# Antibody variants against a bacterial helix-turn-helix transcriptional regulator

Target, a helix-turn-helix transcriptional regulator: MDAFEKVLGRVIAQRRKTVGMSQEAVAFRCKLHPTYISQLERGLKSPTIRVLRLIAEALDTSASELLMAAESEGANRPVDE

Starting antibody Fv, numbered sequentially along each chain: VH: QVQLVQSGAEVKKPGSSVKVSCKASGGSISNSVISWVRQAPGQGLEYLGEVVPIYDFLNYNKKFKGRVTITADKSTSTAYMELSSLRSEDTAVYYCARSDIIGDETDGPFEYWGQGTMVTVSS VL: DVVMTQSPLSLPVTLGQPASISCRSSQSRGFDIDYIHLNWFQQRPGQSPRRLIYKNSNRDSGVPDRFSGSGSGTDFTLKISRVEAEDVGVYYCMQDHMTRYTFGQGTKLEIK

The predicted pose of the binder on its target:
Amino acid sequence: MDAFEKVLGRVIAQRRKTVGMSQEAVAFRCKLHPTYISQLERGLKSPTIRVLRLIAEALDTSASELLMAAESEGANRPVDE
Amino acid sequence: QVQLVQSGAEVKKPGSSVKVSCKASGGSISNSVISWVRQAPGQGLEYLGEVVPIYDFLNYNKKFKGRVTITADKSTSTAYMELSSLRSEDTAVYYCARSDIIGDETDGPFEYWGQGTMVTVSS
Amino acid sequence: DVVMTQSPLSLPVTLGQPASISCRSSQSRGFDIDYIHLNWFQQRPGQSPRRLIYKNSNRDSGVPDRFSGSGSGTDFTLKISRVEAEDVGVYYCMQDHMTRYTFGQGTKLEIK
């Protein structure tokens, strides 16, 4: 059972790897520090809506798709459904 | 001051490749954004892509779909752009441009420009 | 894809008179405005482009103060307060949206 920020961080990391970008490249495109991207992917930061939208744009997707993927990961876990 | 010196003009046949060099003076390109822009005769400017060596970052215009390969050699302060599968519509002047990264950002893109390299593609 | 539209495309100006070039972005997501920068470039006949203005309104070193940039969001303007003979050339705007670069089609400035 991971906190939502940890699930979201994994979703972002997976999308980043799929599009073939380093954390440093994402940070450069977003005008953010590379350390911040690393911390966010590890679930150590809760991004603002603005930051999430920047990251989604850098990864050729949308904030809604990233959030939906994160929520779907939690919703697909077999617990009292 | 920063100068960018490009390789000389080239005449190529359709289906071949061209590799244009861009040598920077006045320091290392490690902390630089080196970009490539072309201009067909009588036409406007068109972005091709860029490299940021310190971040191992490559950015390409999707229009070119893998025909463009951009590299950098930090030891010689030289960037390269290779365009493959040449077509007649690739006839253009190819420019390199540079911006330096200070801290985590630049003073905008394409701050300094090379002299241009004419590439002519004809049968 | 973003389209940058310049107006006018041809700009004949009398020496010493002001000139104004507008540039409009088709960017559909206005809430990304803070991460969009506009830049202006000059290309004199037979020369490489030269940057005049970066980040909407900052003049590059060595650019005369008769050049000024303004605007935000999707609408931007380059002004020349008093046109000189050396100002002849083609002027390009370019949107930088998170390292996605789109040039306008150019405005040819001529002395009439």
């Amino acid at each position: 059972m991971d906190a939502f920020e940890k699930v979201l961080g994994r979703v972002i990391a997976q999308r980043r790897k799929t599009v073939g970008m380093s954390q440093e490249a994402v940070a450069f495109r977003c005008k953010l520090h590379p350390t911040y991207i690393s911390q966010l992917e590890r679930g150590l930061k809760s991004p603002t809506i603005r930051v999430l939208r920047l990251i989604a744009e850098a990864l050729d997707t949308s904030a809604s798709e990233l959030l939906m993927a994160a929520e779907s990961e939690g919703a697909n876990r077999p617990v009292d459904e | 001051q920063v100068q960018l010196v490009q390789s000389g003009a080239e005449v190529k046949k359709p289906g071949s490749s061209v590799k244009v060099s861009c040598k920077a003076s006045g320091g290392s390109i490690s902390n630089s954004v080196i970009s490539w822009v072309r201009q067909a005769p009588g036409q406007g400017l068109e972005y091709l892509g860029e490299v940021v060596p310190i971040y191992d970052f490559l950015n390409y215009n999707k229009k070119f779909k893998g025909r463009v390969t951009i590299t950098a050699d930090k030891s010689t302060s030289t960037a390269y752009m290779e365009l493959s599968s040449l077509r007649s519509e690739d006839t253009a002047v190819y420019y390199c441009a540079r911006s330096d990264i200070i801290g985590d950002e630049t003073d905008g893109p394409f701050e300094y420009w090379g002299q241009g390299t004419m590439v002519t593609v004809s049968s | 894809d973003v389209v940058m539209t310049q107006s006018p495309l041809s700009l004949p100006v009398t020496l010493g008179q002001p000139a104004s070039i507008s540039c409009r972005s088709s960017q559909s997501r206005g809430f990304d405005i803070d991460y969009i920068h506009l830049n202006w470039f000059q290309q004199r006949p037979g020369q490489s482009p030269r940057r005049l203005i970066y980040k909407n309104s900052n003049r590059d070193s060595g650019v005369p103060d008769r050049f000024s940039g303004s605007g935000s969001g999707t609408d931007f303007t380059l002004k020349i307060s008093r046109v000189e003979a050396e100002d002849v050339g083609v002027y390009y705007c370019m949107q930088d949206h998170m390292t996605r670069y789109t040039f306008g089609q150019g405005t040819k400035l001529e002395i009439k």

All structures and binding changes here are computed predictions, not experimental observations.

## Heavy-chain Y55E / light-chain R100L

Could you say whether this pair is predicted to favour binding?

Prediction: No, it is highly unfavourable, so the start remains the running best. Heavy-chain Y55 originally rests against target E24 and F28, while light-chain R100 forms salt bridges with target E57 and D60. The variant cannot be placed reliably, but charge repulsion and lost salt bridges are plausible causes.

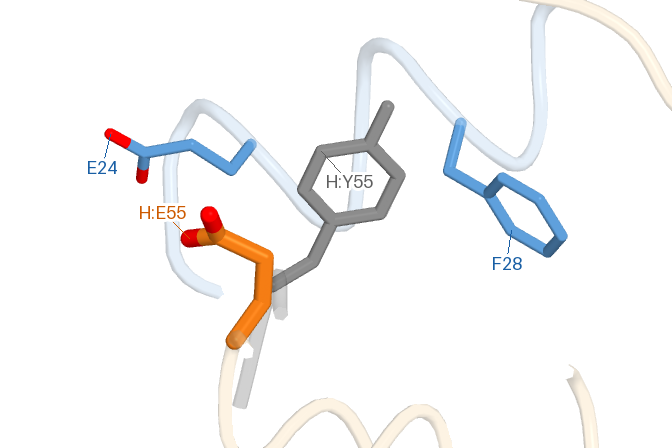
Heavy-chain Y55E overlaid on the earlier pose, with the old side chain gray, the new one orange, and target E24 and F28 blue. Throughout, dashed lines are the polar contacts of just the one model drawn; the text follows the consensus of the predictions, so the two can differ.

## Light-chain R29L/Y35G

True or false: these substitutions change predicted binding very little.

Prediction: False; binding deteriorates sharply. Light-chain R29 has no stable contact, but light-chain Y35 lies against target R50 and L54. Glycine removes that packing surface, a likely cost, although the new pose is uncertain.

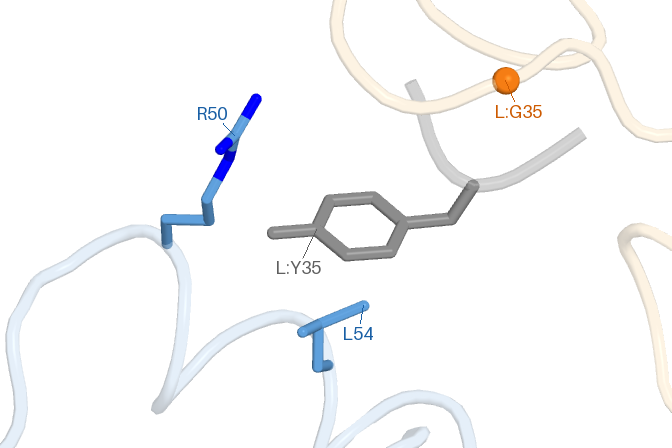
Light-chain Y35G overlaid on the earlier pose, with target R50 and L54.

## Heavy-chain Y55M / light-chain R29K

Good idea or bad idea for predicted binding?

Prediction: Bad idea; binding drops. The light-chain substitution keeps its charge and replaces a residue with no lasting contact. Methionine may cover target E24 and F28 less well than the heavy-chain ring, but no dependable pose confirms this.

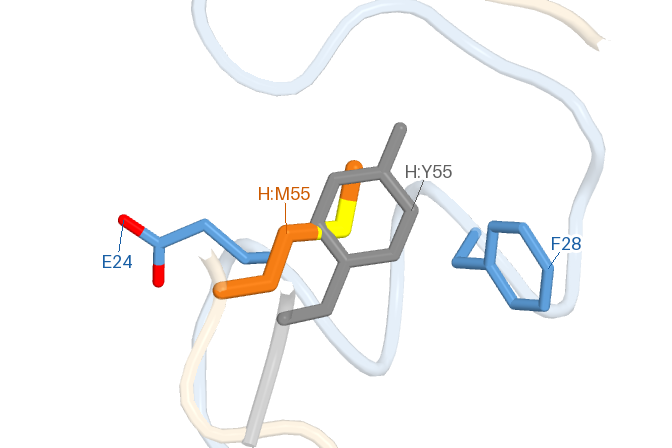
Heavy-chain Y55M with target E24 and F28.

## Light-chain R29Y/D32Y

Is this variant predicted to bind more strongly?

Prediction: No, it appears to bind more weakly. Two charged loop residues become bulky aromatics. Neither original consistently touches the target and the variant's placement is unresolved, so contacts do not explain the result.

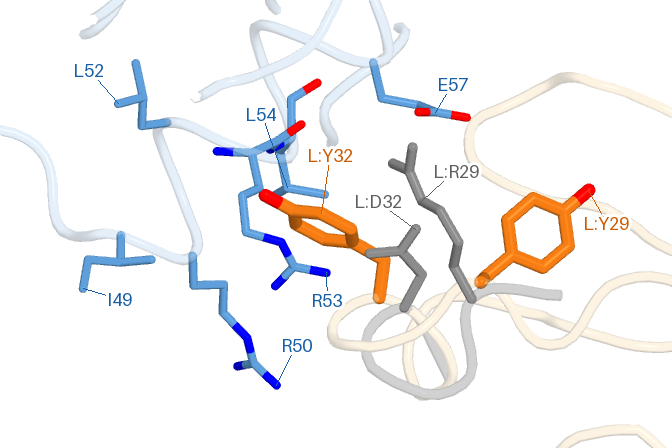
Light-chain R29Y/D32Y overlaid on the earlier pose, with target R50, R53, L54 and E57.

## Heavy-chain V52Y / light-chain M98H

How does predicted affinity respond to this pair?

Prediction: It falls steeply. Heavy-chain V52 meets target F28, and light-chain M98 nestles among target R29, C30, L54, E57 and A58. Tyrosine may crowd the first site and polar histidine may suit the second poorly, though no reliable pose emerges.

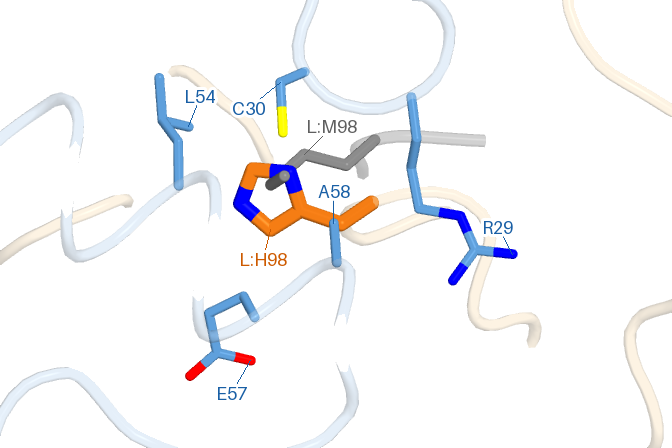
Light-chain M98H with target R29, C30, L54, E57 and A58.

## Heavy-chain E50D

Does this substitution raise, lower or preserve predicted binding?

Prediction: It lowers it. Heavy-chain E50 only grazes target F28, and aspartate keeps the charge on a shorter side chain. With the new pose uncertain, contacts offer no clear explanation.

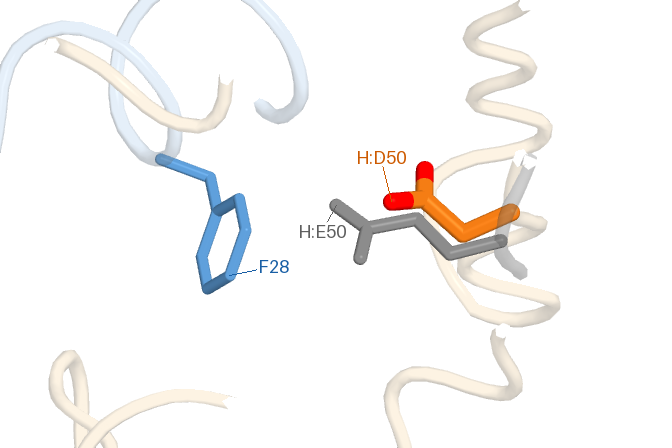
Heavy-chain E50D with target F28.

## Light-chain Y35F/H97Y

Would you expect this pair to favour binding?

Prediction: Yes, it is favourable and becomes the running best. Without its hydroxyl, light-chain residue 35 keeps target L54 and trades target R50 for R53 and E57. Light-chain Y97 retains histidine's packing against target E57 and adds a hydrogen bond, while light-chain R100 loses its bonds to that glutamate. Either substitution could supply the gain.

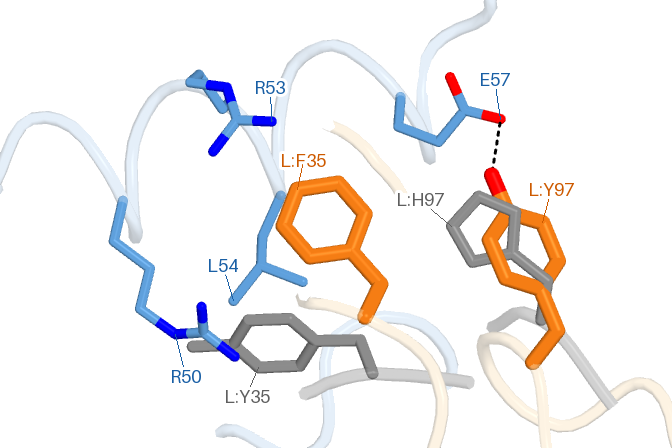
Light-chain Y35F/H97Y with target R50, R53, L54 and E57.

## Heavy-chain D104Y

True or false: compared with the running best, this substitution barely changes predicted binding.

Prediction: False; binding improves, and the substitution is carried forward. In CDR-H3, aspartate touches only target H33, whereas tyrosine spans target L32, H33 and P34. The broad ring probably covers this largely nonpolar stretch better.

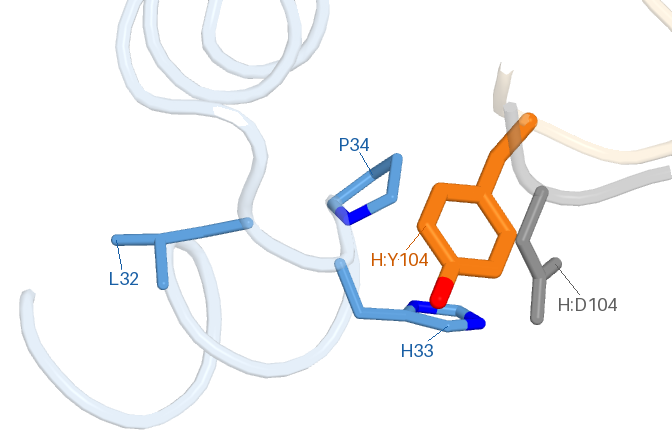
Heavy-chain D104Y with target L32, H33 and P34, the old binder overlaid on the new pose.

## Light-chain F35L/D96G

Is this pair a good or bad idea for predicted binding?

Prediction: A bad idea; binding drops. Glycine removes the salt bridge from light-chain D96 to target K31. Leucine keeps phenylalanine's contact with target L54 but exchanges target R50 for K31, and light-chain D34 loses its bridge to target R50. Lost charge pairing may be responsible.

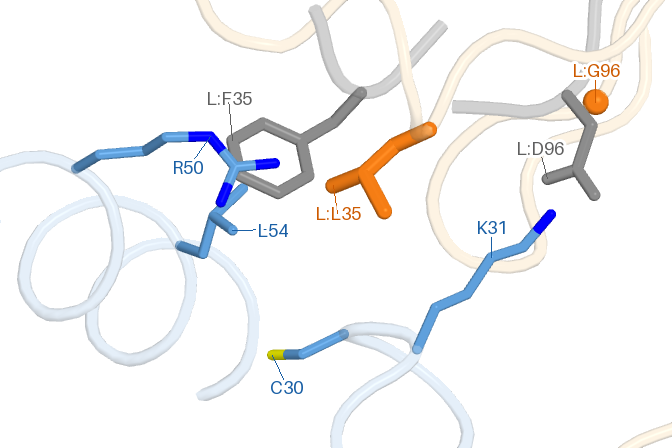
Light-chain F35L/D96G with target C30, K31, R50 and L54.

## Heavy-chain Y104S / light-chain D96Y

Is stronger binding predicted for this variant?

Prediction: No, it appears to bind far more weakly. Serine removes the ring covering target L32, H33 and P34, and tyrosine removes the charge paired with target K31. Both losses could matter, but the variant has no trustworthy pose.

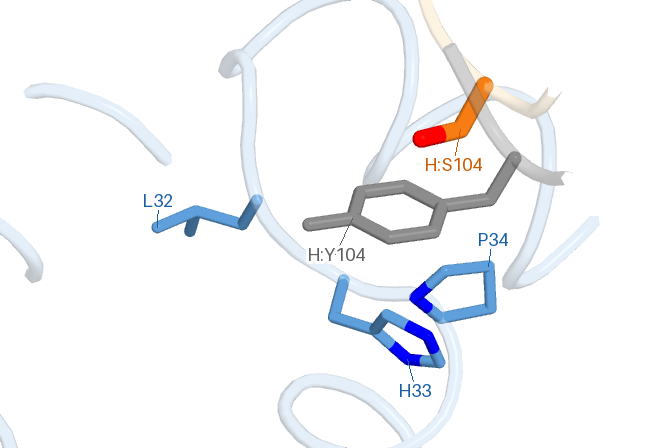
Heavy-chain Y104S with target L32, H33 and P34.

## Heavy-chain Y55F

What happens to predicted affinity with this substitution?

Prediction: It holds about steady, and the running best keeps tyrosine. Both rings lie against target E24 and F28, suggesting that the hydroxyl contributes little at this CDR-H2 position.

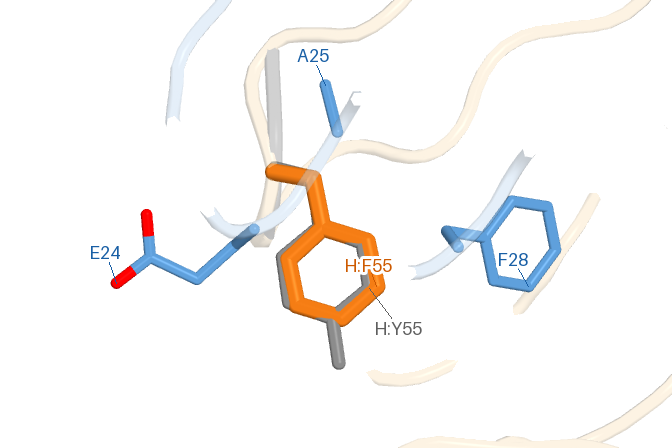
Heavy-chain Y55F with target E24, A25 and F28.

## Heavy-chain E105T / light-chain M98L

Consider this pair. Does it raise, lower or preserve predicted binding?

Prediction: It raises it, and both substitutions are kept. Light-chain L98 holds methionine's contacts with target R29, L54, E57 and A58 and adds C30. Heavy-chain T105 brushes target F28, where glutamate had no stable contact. A snugger branched side chain, the removed charge or both may help.

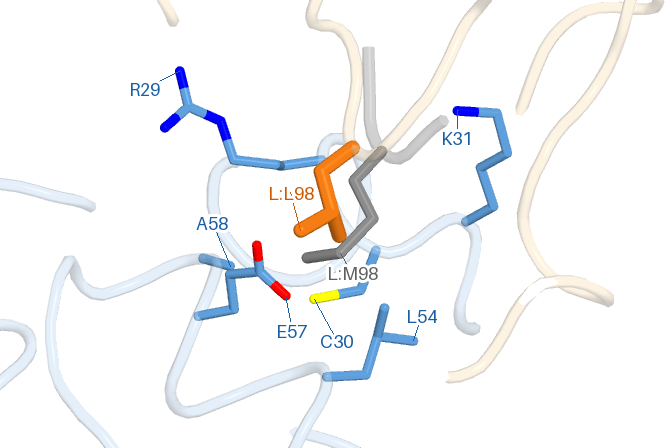
Light-chain M98L with target R29, C30, L54, E57 and A58.

## Heavy-chain Y55E / light-chain F35L

Could you say whether these substitutions favour predicted binding?

Prediction: No, they are strongly unfavourable. Heavy-chain E55 loses the ring's contact with target F28 and puts a negative charge beside target E24. Light-chain L35 keeps target L54 but no longer reaches R50. Repulsion and thinner packing probably combine.

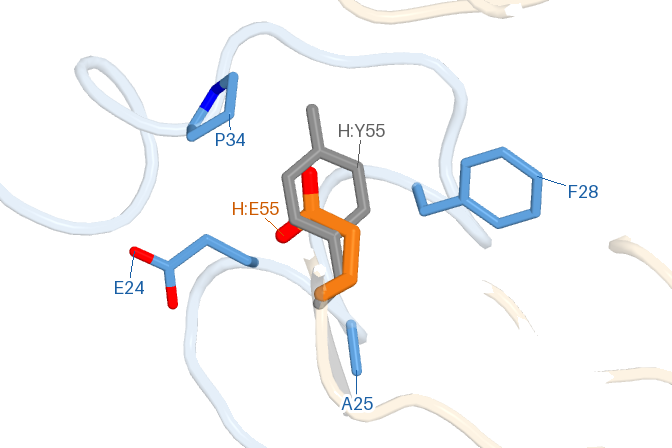
Heavy-chain Y55E with target E24, A25, F28 and P34.

## Light-chain D32N/L98F

True or false: this pair leaves predicted binding nearly unchanged.

Prediction: False; binding deteriorates greatly. Neutral light-chain N32 hydrogen-bonds to target R53 and E57, but target R50 loses its salt bridges to light-chain positions 32 and 34. Light-chain F98 loses leucine's contact with target C30 and may be too bulky here.

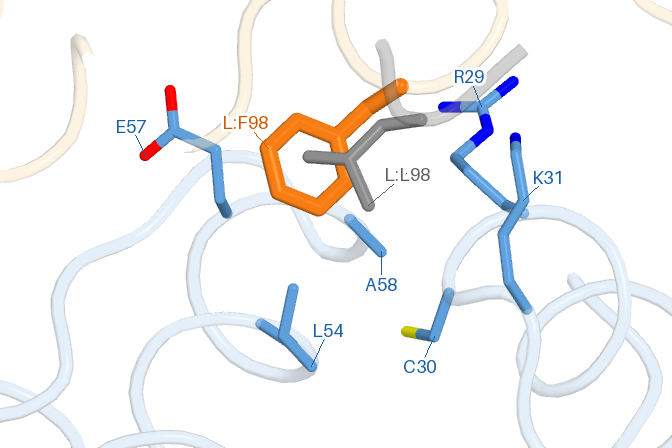
Light-chain L98F with target R29, C30, L54, E57 and A58.

## Heavy-chain V33I / light-chain T99L

For predicted binding, good idea or bad?

Prediction: Bad; binding drops sharply. Both positions still meet target F28, and light-chain L99 also keeps target R29. However, heavy-chain F57 loses target A25 and F28, so the larger side chains may displace a useful neighbour.

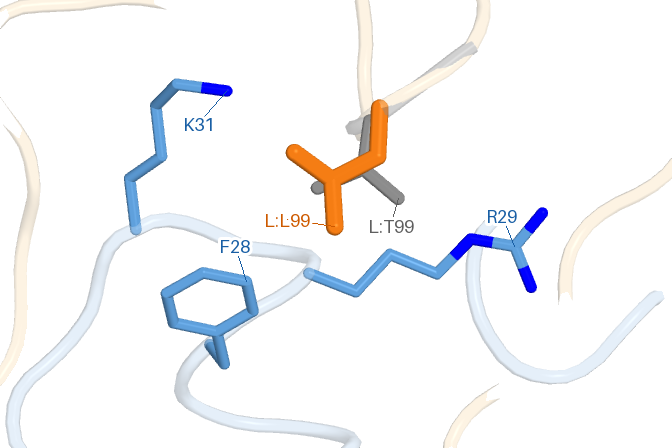
Light-chain T99L with target F28, R29 and K31.

## Light-chain F31A/D32L

Is this variant expected to bind more strongly than the running best?

Prediction: Yes, it appears to, and both substitutions are carried forward. Light-chain residue 31 shifts from target R53 to R50, gaining a backbone hydrogen bond. Light-chain L32 gives up aspartate's salt bridge to target R50 but lies along both arginines, and light-chain R29 now pairs with target E57. CDR-L1 may be settling into a better overall fit.

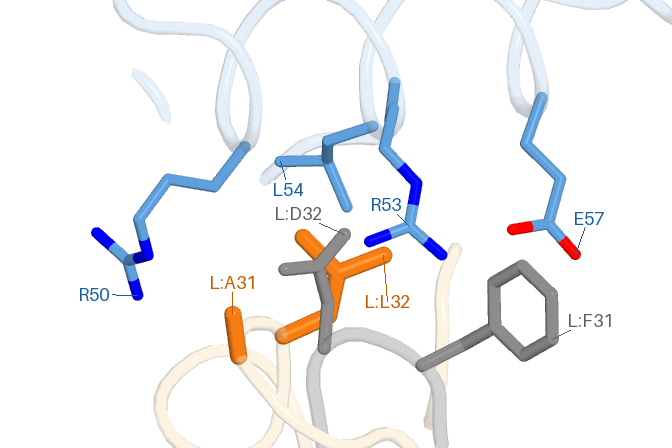
Light-chain F31A/D32L with target R50, R53, L54 and E57.

## Heavy-chain N59Q / light-chain L98Q

How would you describe this pair's effect on predicted affinity?

Prediction: Affinity falls steeply. Heavy-chain Q59 preserves the hydrogen bond to target R29. Light-chain Q98 gains hydrogen bonds to the backbone of target L54 and A58 but loses C30, while light-chain T99 and R100 each lose a polar interaction. Burying an amide in place of leucine may cost more than its bonds repay.

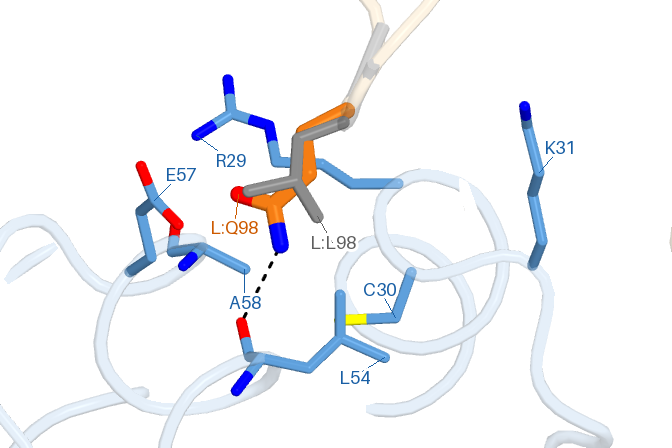
Light-chain L98Q with target R29, C30, L54, E57 and A58.

## Heavy-chain Y55F / light-chain L98F

Do these substitutions raise, lower or preserve predicted binding?

Prediction: They lower it greatly. Heavy-chain F55 keeps tyrosine's contacts, but light-chain F98 loses target A58, and CDR-L1 loses a salt bridge to target E57 and a hydrogen bond to target R50. Since heavy-chain Y55F alone is about neutral in an earlier background, the bulky light-chain ring is the likelier cause.

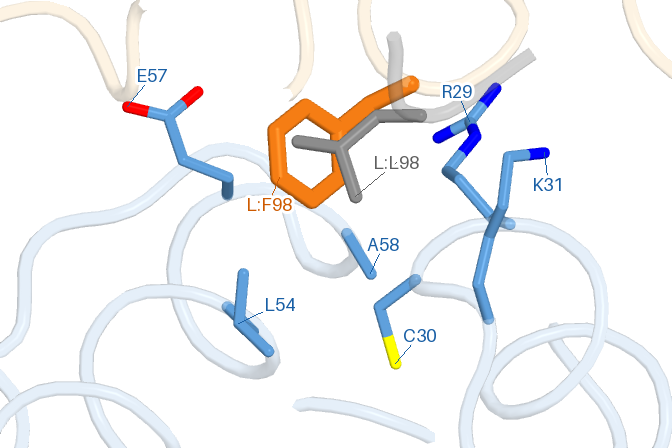
Light-chain L98F with target R29, C30, L54, E57 and A58.

## The final design and what the target wants

The overall best combines heavy-chain D104Y/E105T with light-chain F31A/D32L/Y35F/H97Y/M98L and is predicted to bind far better than the start.

Final sequence: VH: QVQLVQSGAEVKKPGSSVKVSCKASGGSISNSVISWVRQAPGQGLEYLGEVVPIYDFLNYNKKFKGRVTITADKSTSTAYMELSSLRSEDTAVYYCARSDIIGYTTDGPFEYWGQGTMVTVSS VL: DVVMTQSPLSLPVTLGQPASISCRSSQSRGALIDFIHLNWFQQRPGQSPRRLIYKNSNRDSGVPDRFSGSGSGTDFTLKISRVEAEDVGVYYCMQDYLTRYTFGQGTKLEIK

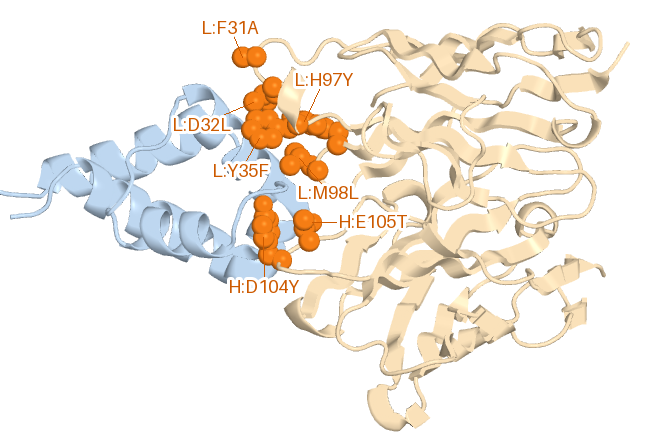
The final complex, with the target pale blue, the binder pale orange and side chains that differ from the start as orange spheres.

On the heavy chain, the predictions favour aromatic packing: tyrosine or phenylalanine at 55 against target E24 and F28, and tyrosine at 104 across target L32, H33 and P34. Heavy-chain V33, V52 and F57 complete the nonpolar surroundings of target F28.

On the light chain, where substitutions always come paired with another and individual credit is less certain, they favour leucine at 98, phenylalanine at 35 and a hydrogen-bonding tyrosine at 97, all around target L54 and E57. Alanine at 31 with leucine at 32 suits target R50 and R53. Light-chain R29, D34, D96 and R100 supply salt bridges.

The predictions argue against a negative charge at heavy-chain 55, aromatic or polar residues at light-chain 98, and extra bulk in the small side chains around target F28. Variants that remove the ring at light-chain 35, replace light-chain D96 or shorten heavy-chain E50 are also predicted to bind more weakly.